Antibody Fv replacements against ribosomal protein uS8

The target is small ribosomal subunit protein uS8 from Pyrobaculum neutrophilum: MVMLDLLSNALIQIKNAEAMGKRQVAIWPVNKLIYYTLRVLQRHGYVGEVEYIDDGRGGKYVVQLLGKINDIGPIKPRYPVKYREIVQWEQKFLPARQIGILVISTNQGVMSHVEAKEKKIGGVLLAYVY

The starting Fv, numbered sequentially along its heavy (HC) and light (LC) chains: VH: QVQLQQSGAEVKKPGSSVKVSCKASGGSFSDSETSWVRQAPGQGLEWMGGILLLFNQINYAQKFQGRVTITADESTSTAYMELSSLRSEDTAVYYCAQIGPFKPYLAYWGKGTLVTVSS VL: SYVLTQPPSASGTPGQRVAISCSGSNSNSGRYSIHWYQQLPGAAPKLLIYSYSKRASGVPDRFSGSNSGTSASLAISRLQSEDEADYYCAALDYRLDVWVFGGGTKVTVL

The predicted pose of the binder on its target:
């Protein structure tokens, strides 16, 4: 294994659990980037409550599922995006204008493409959800 | 196990500003969220705002937007809350608290700082 | 904005059970976990119950929490004189990244 992509793994776990109609999903292993991404998903109503459980083995997140996700996935590679280019990436990954979000890592934090456009900042694409 | 040490009581005049400090010890400051909660005499708890250091993200309650400024200094493990344009109704005990959004069982509170606004 | 509503007071005699409700608004698309804080006279708040029903470290088992829909309840069984305090429910409104506190319930031990 060259590099473990924990965010991609977490997004796949969420996708599979949502597709199966589960009310919650346990995510492990976890890291800071997963934490930040979950806060963005919560803020936009795609997931519900999240609880960290200290299991003595690095911890896990239990995420409440709302049935609001039609699709979710990582964006690979993690493309750099100027704020003026966000609309082009929106069209590539999201099904329609103003539907869904892109998750972007910026120098001001991990946020949605909507938030990044408001702040007029670019960053690195991490994920899509709609 | 986290201890939050707040600055001492202050008496201020209307129209002035106050800056309250909150020094953390016994835990990791860099991955914490520090909130400010106030309580006027005989009243309930009122969240003012907070700083999430991992994101360097600051959120304010709408009521205080424009009057409150929250900052932190990682080198001293200290958070600050400054409230400007003070009024008599700002007389309250101001608490700092580390209230974990994904770690709700890690809830630590300072002892509070009394700020009295009087002419 | 999200609002938490509590009764302003509750009372009981030693040995009885007192319950306090906390009702959340349904104006948002998510469900928020409810936490409970105890504030003894002259003291800072202290975490009592988190995520509806889990007791914080060192909290006696006579304190319990439950939920139904967007509502939560804190129960104090075998009421003791030291339980006389203000009790607050709280939640994170993760849509706005703001904490919301209920108005508080003053519990009196008669």
């Amino acid at each position: 294994m060259v590099m473990l992509d924990l965010l991609s793994n977490a997004l796949i776990q969420i996708k599979n659990a949502e597709a199966m109609g589960k009310r919650q999903v346990a995510i492990w292993p976890v890291n800071k980037l997963i934490y930040y991404t979950l806060r963005v998903l919560q803020r936009h109503g795609y997931v519900g409550e999240v609880e960290y459980i200290d299991d003595g083995r690095g911890g896990k997140y239990v995420v409440q599922l709302l049935g609001k996700i039609n699709d979710i996935g990582p964006i690979k590679p993690r493309y750099p995006v100027k704020y003026r280019e966000i609309v082009q990436w929106e069209q590539k990954f999201l099904p329609a204008r103003q539907i869904g979000i892109l998750v972007i890592s910026t120098n001001q934090g991990v946020m949605s493409h909507v938030e990044a456009k408001e702040k007029k900042i670019g960053g690195v694409l991490l994920a899509y959800v709609y | 196990q986290v201890q939050l040490q707040q600055s001492g009581a202050e008496v201020k005049k209307p129209g002035s500003s106050v800056k309250v400090s909150c020094k953390a010890s016994g835990g990791s400051f860099s991955d914490s969220e520090t909130s400010w909660v106030r309580q006027a005499p005989g009243q309930g708890l009122e969240w003012m705002g907070g700083i999430l250091l991992l994101f360097n993200q600051i959120n304010y309650a709408q009521k205080f937007q424009g009057r409150v400024t929250i900052t932190a200094d990682e080198s001293t493990s200290t958070a600050y809350m400054e409230l400007s344009s003070l009024r008599s109704e700002d007389t309250a005990v101001y608490y700092c608290a580390q209230i974990g959004p994904f770690k709700p069982y890690l809830a630590y509170w300072g002892k509070g700082t009394l700020v009295t606004v009087s002419s | 904005s999200y609002v938490l509503t509590q009764p302003p007071s509750a009372s009981g005699t030693p040995g009885q059970r007192v319950a306090i409700s906390c009702s959340g608004s349904n104006s948002n698309s998510g469900r928020y976990s409810i936490h409970w804080y105890q504030q003894l006279p002259g003291a800072a708040p202290k975490l009592l119950i988190y995520s509806y029903s889990k007791r914080a470290s060192g909290v006696p088992d006579r304190f319990s929490g439950s939920n139904s829909g967007t509502s939560a309840s804190l129960a104090i069984s075998r009421l003791q004189s030291e339980d006389e305090a203000d009790y607050y429910c709280a939640a994170l409104d993760y849509r706005l990244d703001v904490w919301v506190f209920g108005g508080g319930t003053k519990v009196t031990v008669l």

Every structure and effect on binding here comes from computation, not experiment.

Round 1. LC S51 in CDR-L2 grazes target E51, and LC Y94 in CDR-L3 rests against target Q42. What does LC S51N/Y94L do?

Prediction: The variant is far less likely to bind, by the model, and the starting sequence remains the working design. No reliable pose emerges. Leucine may be a poor substitute for a broad ring against glutamine, but either replacement could be responsible.

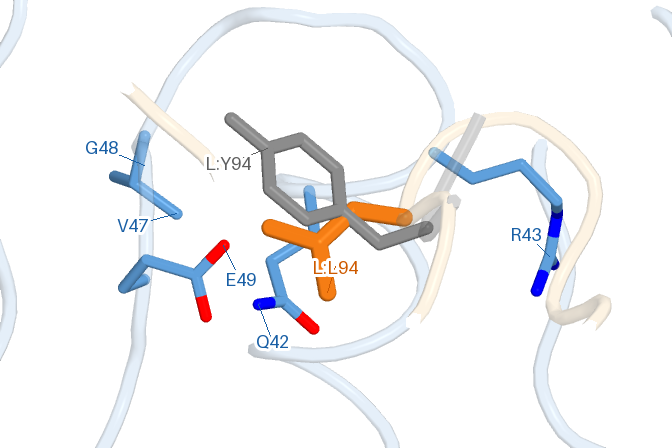
LC Y94L near target Q42, with old side chains gray, new ones orange and target residues blue. Here and below, any dashes link polar atoms that lie close in one sampled model; the discussion ignores those that don't recur across predictions.

Round 2. In CDR-L3, LC R95 brushes target Q42 and R43, while LC D97 forms salt bridges with target R39 and R43. How does LC R95L/D97Y fare?

Prediction: Binding becomes much less likely in the model, so the pair is dropped. The complex cannot be placed with confidence. Removing the negative charge that faces two arginines is a plausible cause.

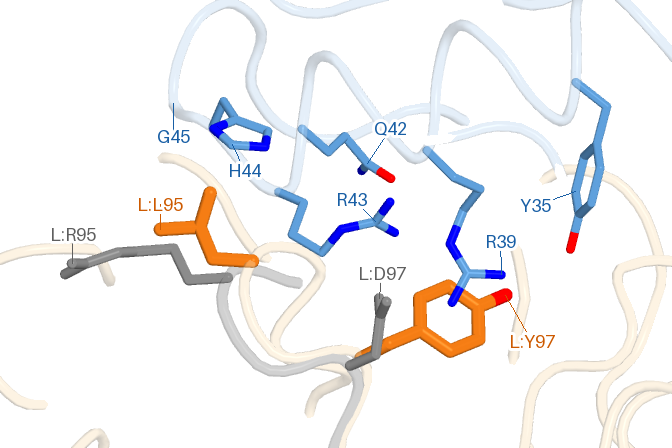
LC R95L/D97Y with target R39, Q42 and R43.

Round 3. LC K54 in CDR-L2 makes a salt bridge with target E51. What follows from LC K54R?

Prediction: The model finds this variant more likely to bind, and it becomes the working design. The arginine lies against target I53, and HC Y105 gains contact with target Y52. Arginine keeps the charge, and its longer reach and flat tip probably add packing along this strand.

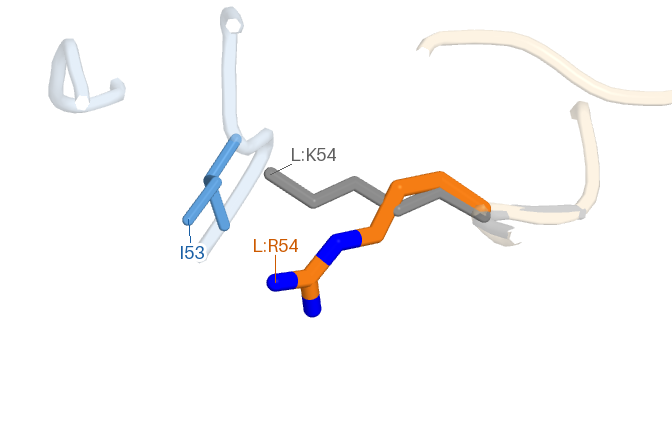
LC K54R beside target I53.

Round 4. In CDR-H2, HC L52 touches target Y36, and HC F55 covers target Y36, Q108 and G109. What is the effect of HC L52I/F55Y?

Prediction: By the model, binding is more likely, and both replacements are carried forward. HC I52 still meets Y36, and HC Y55 extends to target V110, although HC P104 loosens from target Y35 and Y52. A ring with a polar tip may suit this partly polar patch, but its contribution cannot be separated from the isoleucine's.

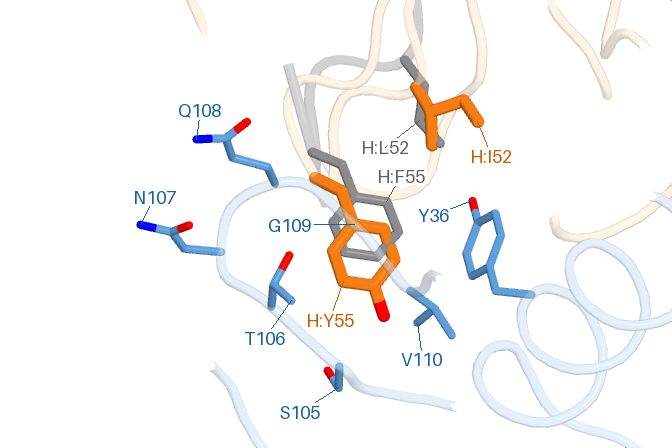
HC L52I/F55Y with target Y36, Q108, G109 and V110.

Round 5. HC E33 in CDR-H1 pairs with target R39, and LC S33 in CDR-L1 hydrogen-bonds to target E49. What happens with HC E33I/LC S33A?

Prediction: This design is much less likely to bind, by the model, and is set aside. It has no trustworthy pose. Isoleucine cannot form a salt bridge and alanine lacks a hydroxyl, so two polar anchors probably weaken together.

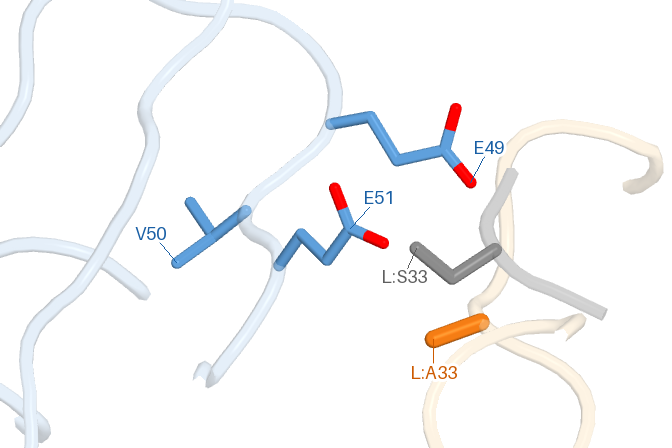
LC S33A near target E49, V50 and E51.

Round 6. HC L54 in CDR-H2 leans on target K32, and LC D97 bridges target R39 and R43. How does HC L54R/LC D97E compare?

Prediction: The modelled likelihood of binding falls sharply, and neither is kept. LC E97 preserves both salt bridges, but HC R54 puts a positive charge beside K32, and HC Y55 loses target Q108 and V110. Repulsion is the likelier explanation, though the longer acid may contribute.

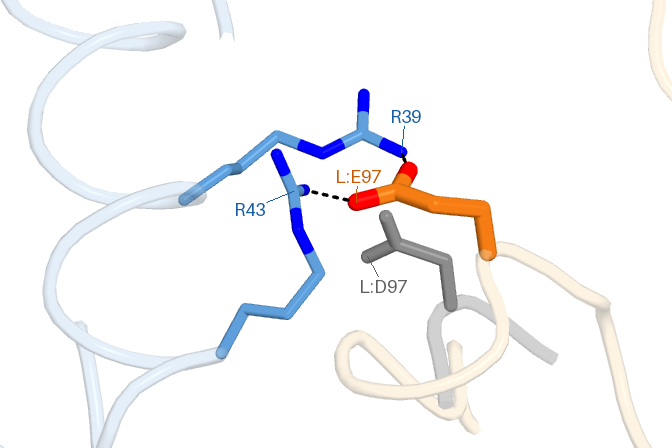
LC D97E facing target R39 and R43.

Round 7. HC Y105 in CDR-H3 sits against target Y52, while framework residue LC Y50 skims target Y52 and D54. What comes of HC Y105L/LC Y50L?

Prediction: The model rates the variant less likely to bind, leaving the working design unchanged. Neither leucine holds a steady contact with the target. The larger, flat rings presumably reach Y52 better.

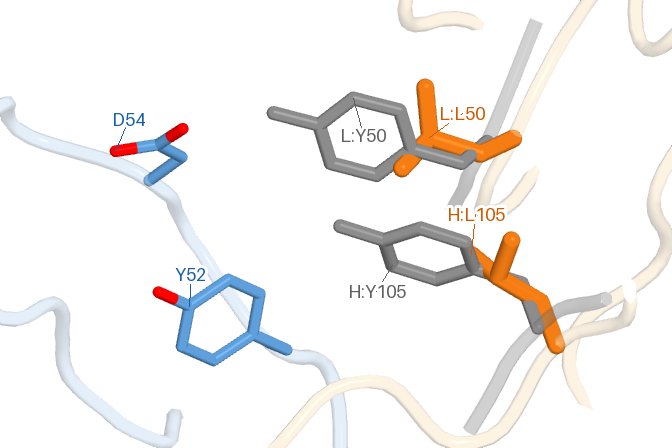
HC Y105L/LC Y50L near target Y52 and D54.

Round 8. HC I52 contacts target Y36, and HC K103 in CDR-H3 lies along target Y52. What does HC I52W/K103L bring?

Prediction: Binding is far less likely, by the model, and the pair is discarded. Both new residues keep those partners, but HC L54 loses target K32 and HC Y55 loses target Q108 and G109. Tryptophan's bulk may displace CDR-H2, although the lost lysine charge could also matter.

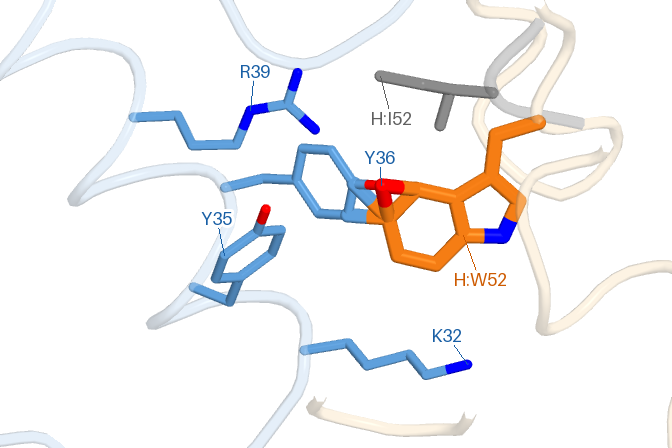
HC I52W among target K32, Y35, Y36 and R39.

Round 9. HC Y105 touches target Y52, and LC S33 bonds to target E49, partly through a backbone hydrogen bond. Where does HC Y105R/LC S33P lead?

Prediction: It leads to a design much less likely to bind in the model, so the working design stands. HC R105 still reaches Y52, but LC P33 only grazes target E49 and V50. Proline has neither a hydroxyl nor a backbone NH to donate, and a new bond from LC Y52 to E49 apparently does not compensate.

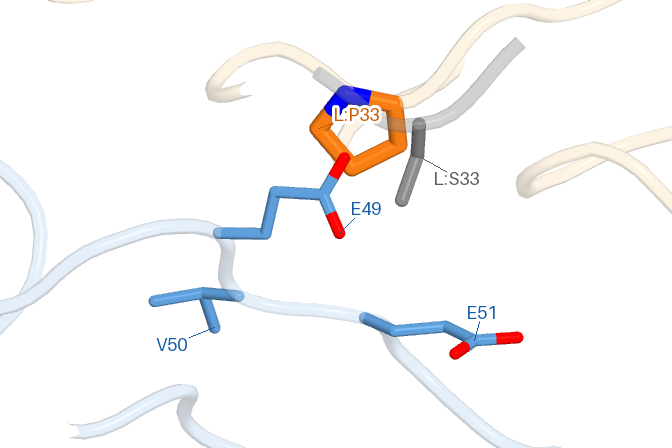
LC S33P beside target E49, V50 and E51.

Round 10. In CDR-H3, HC K103 rests on target Y52, and HC P104 makes only glancing contact with target Y35, V50 and Y52. What results from HC K103R/P104F?

Prediction: By the model, this variant is more likely to bind, and it takes over as the working design. HC R103 retains Y52 and adds a backbone hydrogen bond with Y35. HC F104 nestles among target Y35, R39, V50 and Y61, while HC E33 gains a hydrogen bond to Y35 and LC S33 loses one to target E49. The ring seems to fill space that proline left open, though the gain belongs to the pair.

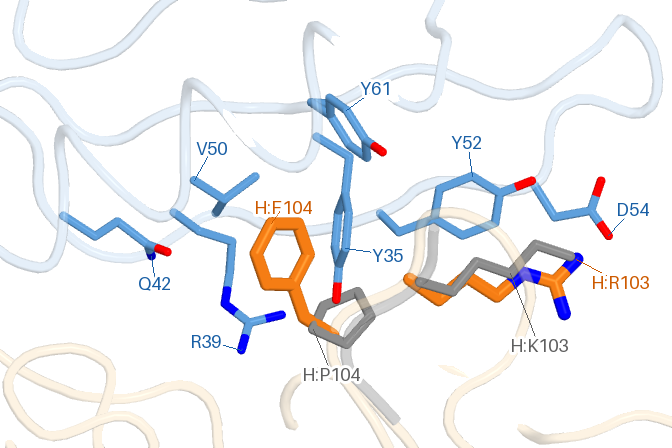
HC K103R/P104F with target Y35, R39, V50, Y52 and Y61.

Round 11. HC F102 in CDR-H3 touches target N31 and K32 and has a backbone hydrogen bond with target Y61. LC V98 in CDR-L3 has no lasting target contact. How does HC F102Y/LC V98A perform?

Prediction: The design is less likely to bind, by the model, and is not adopted. HC Y102 keeps the same partners and LC A98 has none, so the contacts do not explain the decline.

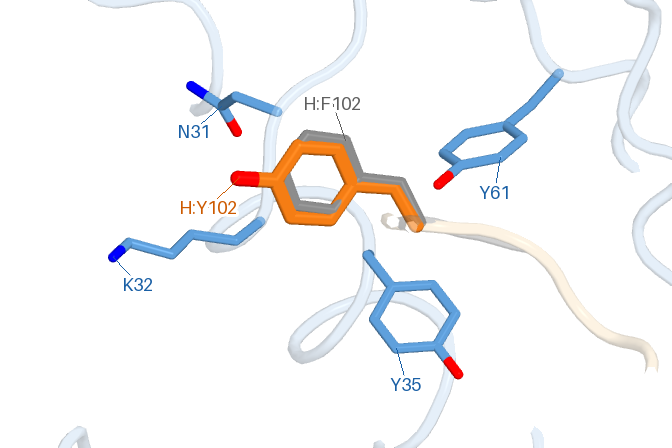
HC F102Y near target N31, K32, Y35 and Y61.

Round 12. LC R31 in CDR-L1 forms a salt bridge with target E49, and LC Y94 now spans target Q42, G48 and E49. What about LC R31H/Y94H?

Prediction: The model makes binding far less likely, and both are rejected. LC H31 hardly reaches E49, and LC H94 retains only Q42. Histidine is smaller than either residue and mostly uncharged, which probably loosens the hold around E49 despite a new salt bridge from HC R103 to target D54.

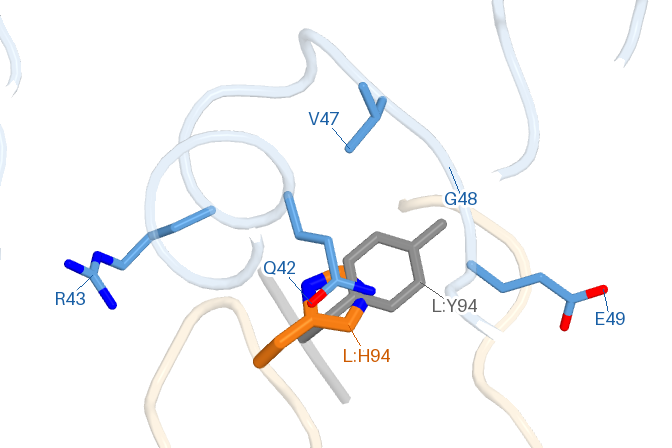
LC Y94H with target Q42, G48 and E49.

Round 13. LC A56 in CDR-L2 makes no steady contact with the target. What does LC A56P do?

Prediction: The variant is about as likely to bind as before, by the model, and the alanine stays. Proline also remains clear of the target, which probably explains the indifference.

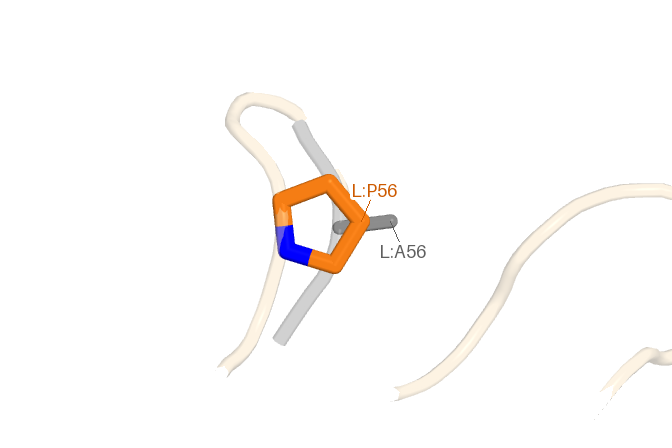
LC A56P, with no target residue close enough to draw.

Round 14. HC F102 meets target N31, K32 and Y61, while LC R54 pairs with target E51 and lies on target I53. What is the effect of HC F102L/LC R54S?

Prediction: The modelled chance of binding hardly moves, and the working design is retained. HC L102 keeps its predecessor's contacts and adds target V30 and Y35, whereas LC S54 merely brushes E51. Since arginine helped in round 3, a gain and a loss may be cancelling.

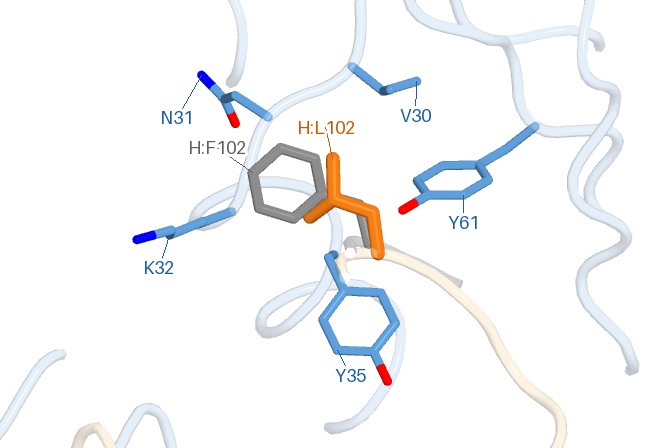
HC F102L with target V30, N31, K32, Y35 and Y61.

Round 15. HC Q57 in CDR-H2 lightly touches target Q108 and G109, and HC F102 contacts target N31, K32 and Y61. How does HC Q57S/F102L fare?

Prediction: By the model, binding is about equally likely, and neither replacement is kept. HC S57 just grazes Q108. HC L102 again picks up target Y35, but HC E33 loses its hold on that residue. Leucine thus looks tolerated here, without clear evidence of a benefit.

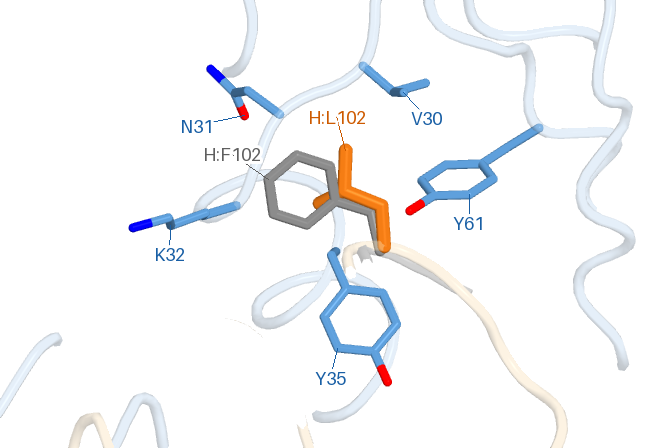
HC F102L among target N31, K32, Y35 and Y61.

The best design overall comes from round 10 and carries HC L52I/F55Y/K103R/P104F and LC K54R. By the model, it is far more likely to bind than the start, with moderate confidence in its interface.

Its sequence is: VH: QVQLQQSGAEVKKPGSSVKVSCKASGGSFSDSETSWVRQAPGQGLEWMGGIILLYNQINYAQKFQGRVTITADESTSTAYMELSSLRSEDTAVYYCAQIGPFRFYLAYWGKGTLVTVSS VL: SYVLTQPPSASGTPGQRVAISCSGSNSNSGRYSIHWYQQLPGAAPKLLIYSYSRRASGVPDRFSGSNSGTSASLAISRLQSEDEADYYCAALDYRLDVWVFGGGTKVTVL

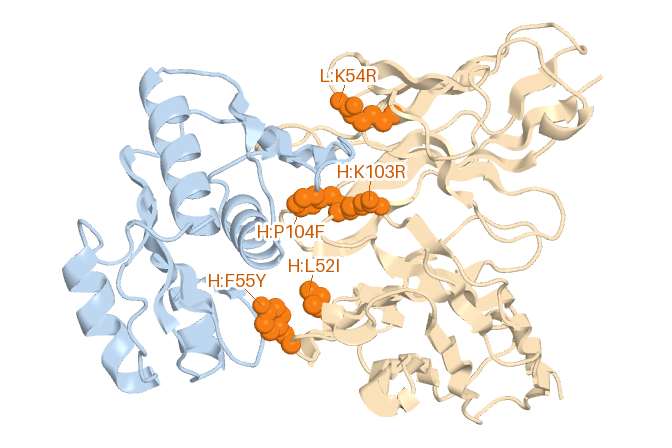
The whole final complex, target pale blue and binder pale orange, with side chains that differ from the start as orange spheres.

Against this target, the predictions favor aromatic packing flanked by matched charges. Phenylalanine at HC 104 sits among target Y35, V50 and Y61, with arginine at HC 103 against target Y52 and tyrosine retained at HC 105. Isoleucine at HC 52 and tyrosine at HC 55 cover target Y36, and HC 102 accepts phenylalanine or leucine.

Acids at HC 33 and LC 97 answer target R39, with the latter also reaching R43, and HC D31 pairs with target K32. Arginines at LC 31 and LC 54 face target E49 and E51, supported around E49 by a hydrogen-bonding serine at LC 33 and a tyrosine at LC 94.

The predictions argue against positive charge beside target K32, great bulk at HC 52, smaller side chains in place of the contacting tyrosines, and removal of the partners of target R39, R43 and E49. Each warning rests on paired replacements, so the blame for any single residue remains an inference.